# Side-chain preferences of a minibinder for a DUF47 family protein

The target is a DUF47 family protein from Nitrososphaerota, and the sequence used here may represent a single domain. Its site is largely helical, with nonpolar side chains interspersed among glutamates, lysines and arginines.

Target sequence: MKKYIIGATDVKIITLGLSIYREALLETARRFLSGYNVSHELKEAIHREVQALEELLSKMSPDSEFVLTSPDKETRSILMSGCRVFSEVFELVKSRLSEKVEKLDSKEIDYLEKRLKDLLESPVLLEA

The binder is a 63-residue protein with three helices.

Starting sequence: VDPDLSPEEQLEQFRRAARELIRAVPADVLEALADFADVLRQKPGAASARAMRRIIEAWRRRR

In silico complex, binder last:
Amino acid sequence: MKKYIIGATDVKIITLGLSIYREALLETARRFLSGYNVSHELKEAIHREVQALEELLSKMSPDSEFVLTSPDKETRSILMSGCRVFSEVFELVKSRLSEKVEKLDSKEIDYLEKRLKDLLESPVLLEA
Amino acid sequence: VDPDLSPEEQLEQFRRAARELIRAVPADVLEALADFADVLRQKPGAASARAMRRIIEAWRRRR
Repeated sequence: MKKYIIGATDVKIITLGLSIYREALLETARRFLSGYNVSHELKEAIHREVQALEELLSKMSPDSEFVLTSPDKETRSILMSGCRVFSEVFELVKSRLSEKVEKLDSKEIDYLEKRLKDLLESPVLLEA
Repeated sequence: VDPDLSPEEQLEQFRRAARELIRAVPADVLEALADFADVLRQKPGAASARAMRRIIEAWRRRR
């Protein structure tokens, strides 16, 4: 039995990333799955992924730690997707809003980048 | 999605399409995310929760 504690700051990063990913998955589904040329198996797989993501989000609170007890492969994969999405969007912030980023507290930006690096390299999530 | 791929490969194509859609994110969503970075460690967490809600609502207003 393995327990992993995700600190509250990391929970905020992951939940925001997952919320963005959920919206992107739903919009992509609207664009690509409305036709009758899409296999039932693919529609079911996408539905299962969104449902699993929503269930995980319902358990997380951005104001508190989140405890993972022996997380399965699917849970780890979903958590990693949240971290990757957040990281990708934040890279867009840095590249497209560089003037605004320069005005932010550099200590807070450095902290966020360290948390992202630690999350993306986490052994518990890399199994995904 | 390429219909010649296995269901698992098709799902991965779908995931990539969703991530490419993220790259088309509107500027106001990016502005809100930059503000989120500034409030990430604030207590109580209400400020960061409000920032997160604003980001998601801005995303949903996309066309």

All structures and changes in binding described here come from computation, with none measured at the bench. Each step applies one or more swaps to the current lead, the best binder up to that point.

## Contacts across the three helices

The first step is Trp59→Val in helix 3, where the indole rests against target Ile20 and Glu23. Predicted affinity falls, and the variant cannot be placed reliably. Valine is probably too short to cover the same surface.

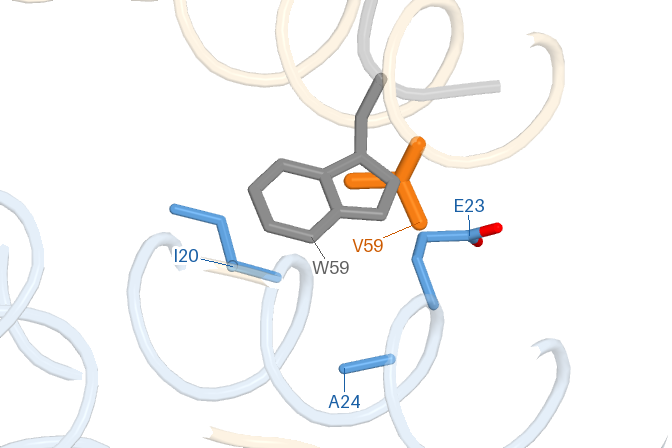
Trp59→Val is overlaid on the earlier pose, with the old side chain gray, the new one orange, and target Ile20, Glu23 and Ala24 blue. The close-ups each come from a single predicted structure, whose polar contacts are dashed; the text counts only contacts that most of the models share.

Phe14→Asn + Glu31→Lys + Ile55→Ala alters helices 1, 2 and 3, respectively. Phe14 sits among target Leu25, Thr28, Ala29 and Ile46, Glu31 pairs with target Lys100, and Ile55 touches target Leu16. The result is a much poorer predicted binder with no dependable pose. Lost nonpolar surface and the charge reversal could both contribute.

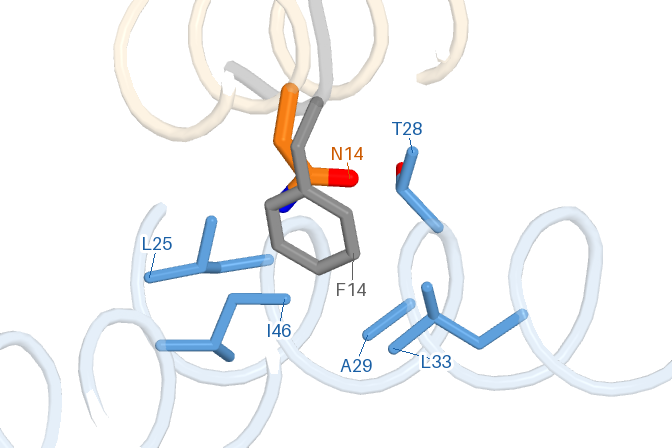
Phe14→Asn is shown with target Leu25, Thr28, Ala29 and Ile46.

Leu11→Ile + Phe14→Val + Leu30→Asn changes that phenylalanine along with two leucines. Leu11 meets target Leu42, Ala45 and Ile46, while Leu30, in helix 2, meets target Leu92, Val93, Arg96 and Leu97. The combination is expected to hurt. Its geometry is uncertain, but the new side chains may fill these nonpolar patches less well.

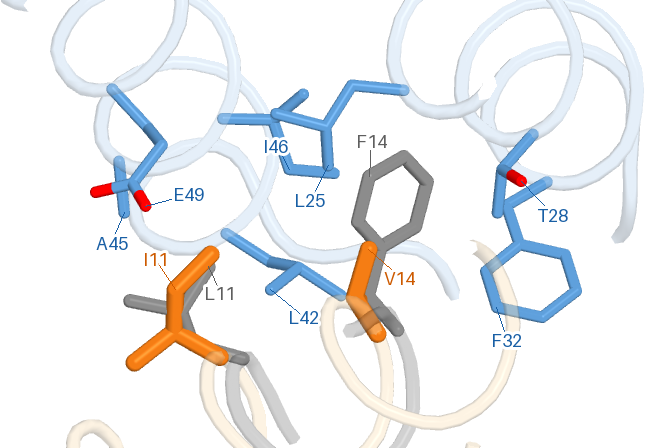
Leu11→Ile + Phe14→Val appears with target Leu25, Thr28, Leu42 and Ile46.

## The far end of helix 2

Arg41→Trp replaces a residue that forms a salt bridge with target Glu108 and leans on target Tyr111. Predicted affinity is about the same, and the swap is not kept. Tryptophan lies against target Thr9, Lys12, Ile13 and Leu112, so new packing may offset the lost ion pair.

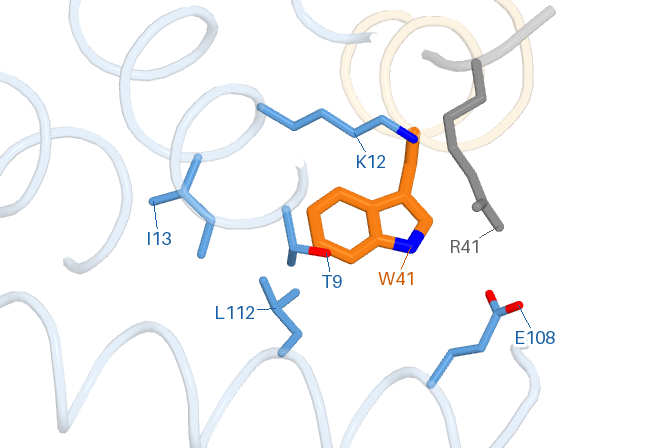
Arg41→Trp is drawn with target Thr9, Lys12, Ile13 and Glu108, the old binder overlaid on the new pose.

Asp38→Asn neutralizes a side chain beside target Leu104. Predicted binding hardly changes, leaving the starting design as the current lead. Asparagine retains the contact and hydrogen-bonds to the backbone of target Asp105, suggesting that the charge is dispensable.

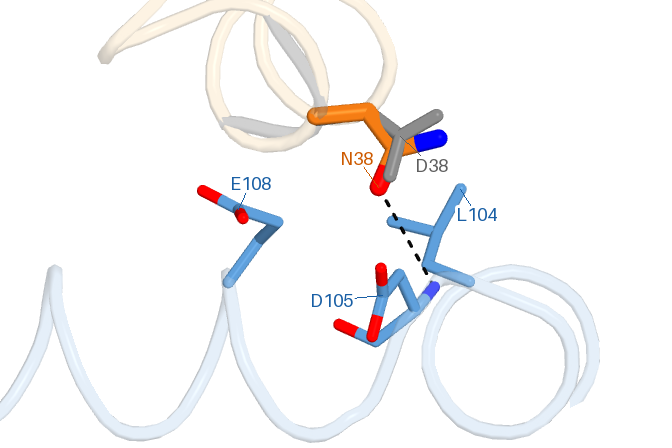
Asp38→Asn is shown beside target Leu104, Asp105 and Glu108.

## Near the starts of the helices

Pro7→Leu + Ala27→Asp + Ala49→Arg places one swap in each helix. Pro7 only grazes target Leu42, and neither alanine makes a persistent contact. Predicted affinity rises sharply, and this variant becomes the current lead. Leu7 covers target Glu41 and Leu42, Asp27 pairs with target Arg96, and Arg49 lies on target Pro62 while pairing with target Asp63. Giving three underused positions complementary partners plausibly explains the gain, although their shares cannot be separated.

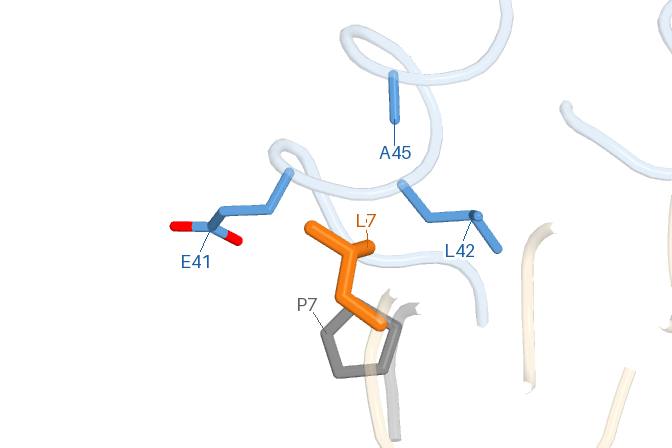
Pro7→Leu appears with target Glu41, Leu42 and Ala45.

In Pro26→Trp + Ala34→Arg + Ala46→Met, the loop proline has no regular partner, Ala34 touches target Lys100, and Ala46 makes a backbone hydrogen bond to target Asp63. The step is predicted to diminish binding greatly. Trp26 reaches target Ile20, Val89 and Leu92, but the binder shifts, and neither Arg34 nor Met46 holds a contact. The added bulk may displace the binder from its earlier fit.

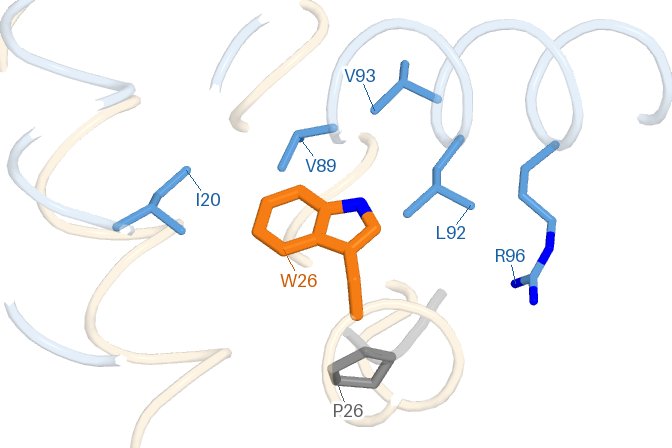
Pro26→Trp is shown with target Ile20, Val89, Leu92 and Arg96.

## The faces of helices 2 and 3

Ile55→Trp enlarges a residue that now only brushes target Leu16. The swap is expected to reduce affinity. Tryptophan reaches target Ile20, but contacts with target Thr28, Lys100 and Asp105 are lost elsewhere, and binder Arg63 approaches the like-charged target Arg30. Accommodating the ring seems to cost more than it returns.

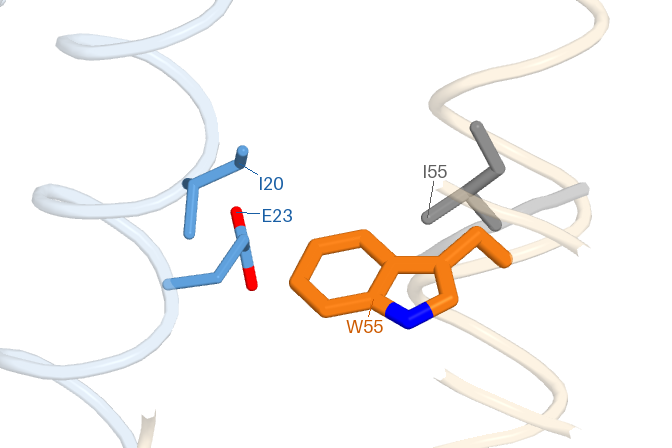
Ile55→Trp appears with target Ile20 and Glu23, the old binder overlaid on the new pose.

Arg41→Phe + Ser48→Trp + Trp59→His replaces the partner of target Glu108, a serine against target Lys12 and Pro62, and the indole now over target Glu23 and Ala24. This is a poorer predicted binder. Phe41 and Trp48 find new packing, including target Phe86 and Leu16 respectively, but His59 scarcely reaches target Glu27. As with valine, reduced coverage at position 59 may be responsible.

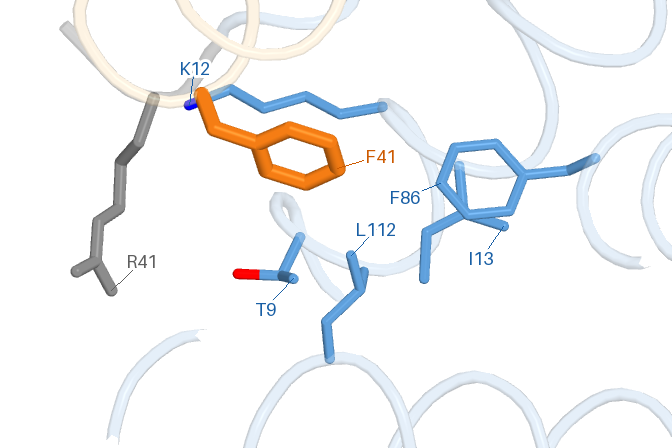
Arg41→Phe is drawn with target Lys12, Ile13, Phe86 and Leu112, the old binder overlaid on the new pose.

Glu31→Lys + Arg41→Met + Arg62→Met alters three charges. Glu31 lies against target Leu97 and Lys100, Arg41 pairs with target Glu108, and Arg62 has no lasting contact. Predicted affinity falls. Lys31 retains only target Leu97, Met41 makes glancing contacts, and Met62 stays unengaged. Unlike tryptophan, methionine seems to offer little in exchange for the salt bridge, and target Lys100 may repel the new lysine.

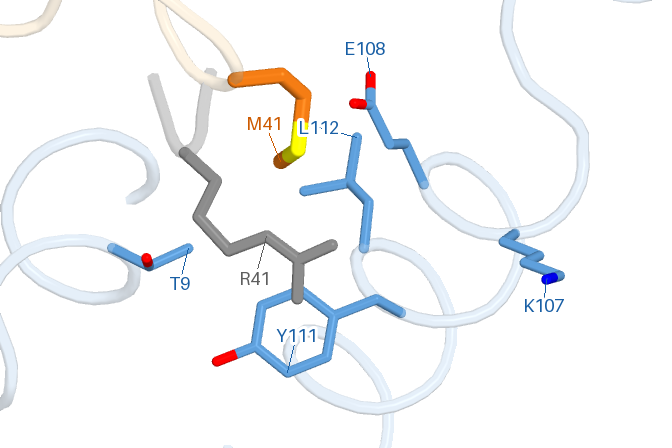
Arg41→Met is shown with target Glu108, Tyr111 and Leu112.

Glu31→Asp + Ala34→Glu + Gly45→Arg changes two neighbors of target Lys100 and a glycine whose backbone bonds to target Asp63. These swaps are expected to hurt considerably. Glu34 pairs with target Lys103 and Arg45 with target Asp63, yet Asp31 nearly loses target Lys100, and binder Asp35 loses its bridge to that lysine. The new ion pairs apparently fail to compensate for the disturbance.

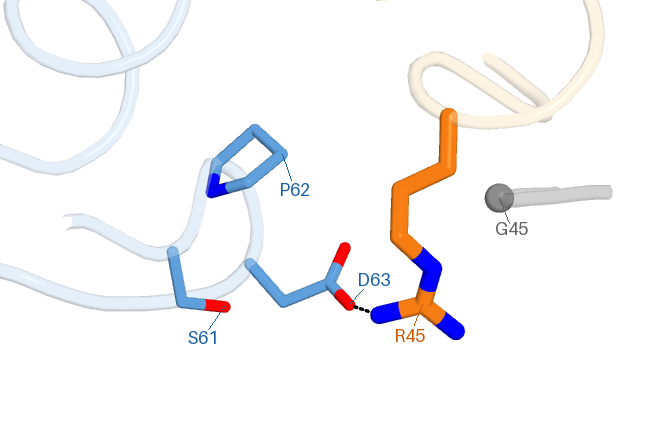
Gly45→Arg appears with target Ser61, Pro62 and Asp63, the old binder overlaid on the new pose.

## Helix 1 and the adjoining part of helix 2

In Gln10→Leu + Asp27→Ser + Ser48→Val, the outgoing residues contact target Leu42, target Arg96, and target Lys12 and Pro62, respectively. Predicted affinity drops steeply, and no trustworthy pose emerges. Removing the Asp27 salt bridge is one possible cause.

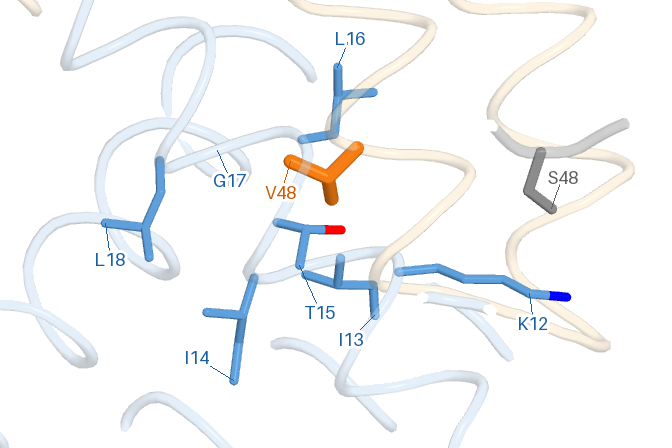
Ser48→Val is overlaid on the earlier pose near target Lys12, Thr15 and Leu16.

Phe14→Tyr + Ile22→His + Phe36→Ile acts on three nonpolar contacts: Phe14 in the patch around target Leu25, Ile22 on target Ala24 and Val85, and Phe36 on target Leu16. The variant is a far poorer predicted binder. Tyr14 hydrogen-bonds to the backbone of target Leu25, His22 bonds to target Glu88, and Ile36 still touches target Leu16. These contacts do not explain the loss, although burying polar groups may cost more than their hydrogen bonds repay.

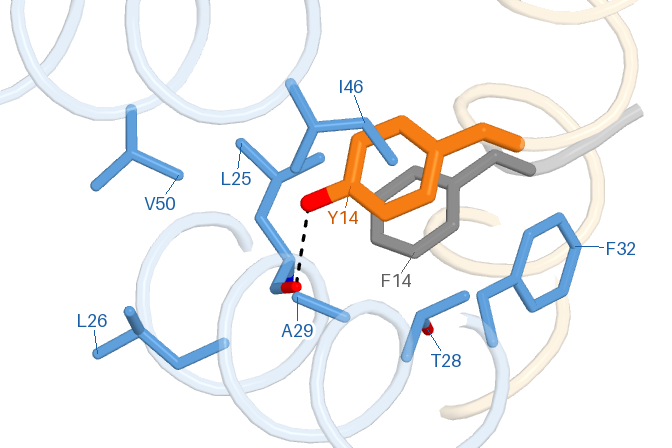
Phe14→Tyr is shown among target Leu25, Thr28, Ala29, Phe32 and Ile46.

Asp27→Glu lengthens the partner of target Arg96 by one methylene group. The swap is predicted to diminish binding. Glutamate rests on target Leu97 without forming the bridge, and binder Val25 loses its backbone hydrogen bond to target Arg96. Because the charge is unchanged, length appears to matter here.

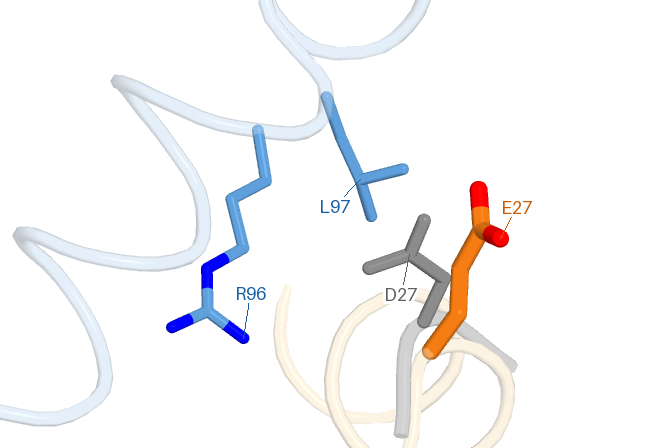
Asp27→Glu appears beside target Arg96 and Leu97.

Phe14→Asp + Val25→Glu + Leu33→Met replaces the ring beside target Leu25, the loop residue bonded to target Arg96, and a leucine on target Leu16 and Val89. It is expected to reduce affinity severely, and the binder's placement becomes uncertain. A carboxylate in the nonpolar patch is a likely liability, though position 14 is never changed alone.

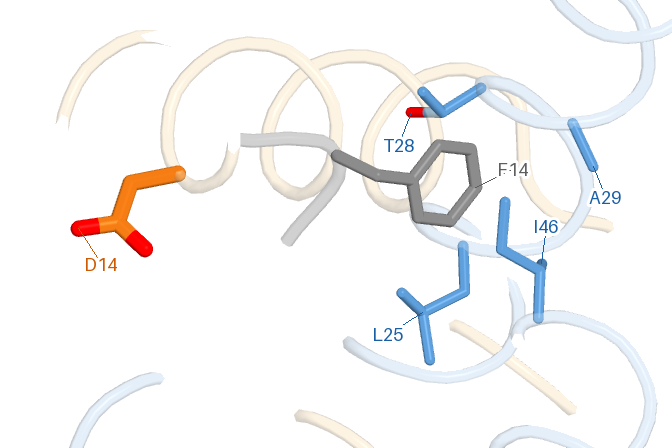
Phe14→Asp is overlaid on the earlier pose with target Leu25, Thr28, Ala29 and Ile46.

## Along the target surface from Lys12 to Arg31

Phe36→Tyr adds a hydroxyl to the helix 2 ring lying on target Leu16. This is a better predicted binder and becomes the current lead. The ring keeps its partner, while binder Leu40 gains target Phe86 and binder Met52 gains target Thr15 and Pro62. No hydrogen bond from the tyrosine to the target appears at this stage, so the benefit may come from adjusted packing nearby.

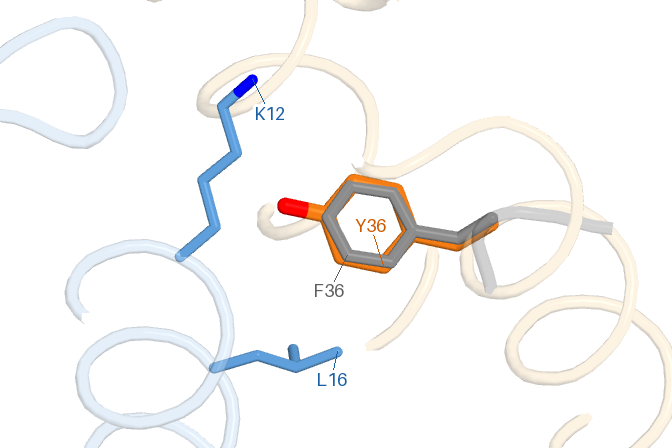
Phe36→Tyr is shown with target Lys12 and Leu16.

In Asp38→His + Arg41→Lys + Trp59→Leu, the aspartate contacts target Leu104 and Asp105, the arginine target Glu108 and Tyr111, and the tryptophan target Ile20, Glu23 and Ala24. Predicted affinity falls substantially. His38 lacks the hydrogen bond to target Asp105, Lys41 lacks the salt bridge, and Leu59 misses target Ala24. Several small losses probably accumulate.

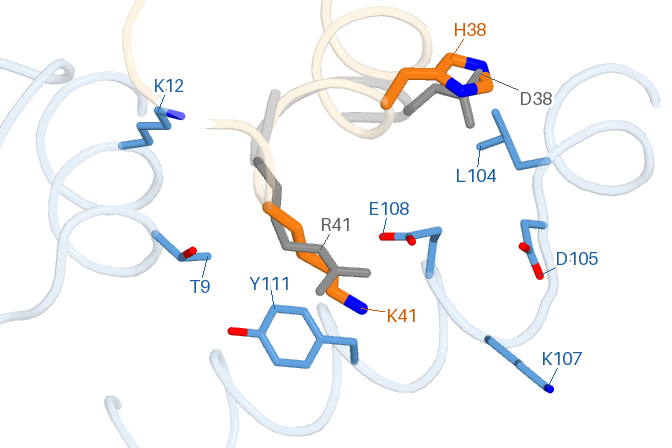
Asp38→His + Arg41→Lys appears with target Leu104, Asp105, Glu108 and Tyr111.

Leu21→Ile + Leu33→Ile + Val39→Ala changes a helix 1 leucine on target Ala24, Glu27 and Thr28, a helix 2 leucine on target Leu16 and Val89, and a valine with no stable target partner. The step is expected to enhance affinity, and all three swaps are kept. Both isoleucines preserve those contacts, Ile21 adds target Arg31, and Ala39 remains unengaged. Binder Tyr36 now hydrogen-bonds to the backbone of target Lys12 and touches target Phe86, suggesting that the swaps together allow a closer fit.

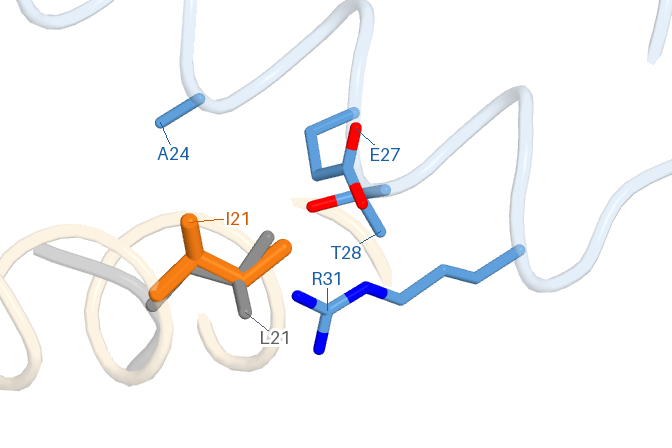
Leu21→Ile is shown with target Ala24, Glu27, Thr28 and Arg31.

## The assembled interface

The best design carries Pro7→Leu + Leu21→Ile + Ala27→Asp + Leu33→Ile + Phe36→Tyr + Val39→Ala + Ala49→Arg. It is a far better predicted binder than the starting design, and its interface is modelled with confidence.

Final sequence: VDPDLSLEEQLEQFRRAAREIIRAVPDDVLEAIADYADALRQKPGAASRRAMRRIIEAWRRRR

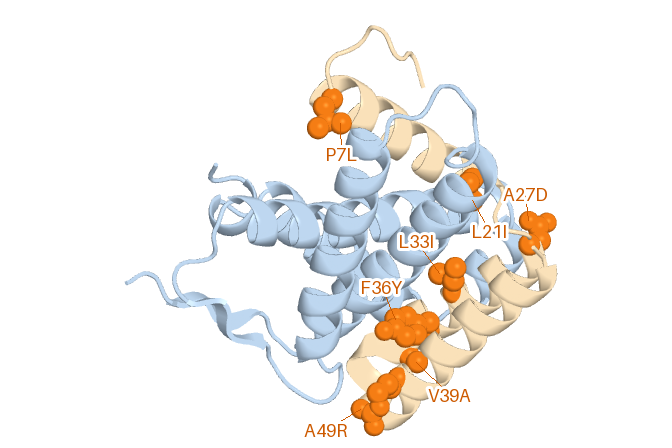
The whole complex shows the target in pale blue and the binder in pale orange, with side chains that differ from the start as orange spheres.

The predictions favor a binder that spreads nonpolar contacts across all three helices. In helix 1, Leu7 and Leu11 cover target Leu42, Phe14 occupies the patch around target Leu25, and Ile21 and Ile22 meet target Ala24. Helix 2 supplies aliphatic side chains at positions 30, 33 and 40 and an aromatic ring at 36, while helix 3 lays Met52, Ile55, Ile56 and Trp59 along the target from Thr15 to Glu23. Single swaps support tyrosine over phenylalanine at 36, isoleucine over tryptophan at 55, and tryptophan over valine at 59. The other nonpolar preferences rest on combined swaps or modelled contacts alone.

Around this core, the predictions favor charges with suitable reach: aspartate rather than glutamate at 27 for target Arg96 and, on less direct evidence, Arg49 for target Asp63 and Asp35 for target Lys100. Binder position 38 tolerates asparagine and position 41 tryptophan, at least in the starting design. The predictions argue against smaller or more polar residues at 14, a smaller side chain at 59, and combinations that add bulk at 26 or 34. New salt bridges and larger rings are not expected to help when they disturb contacts already in place.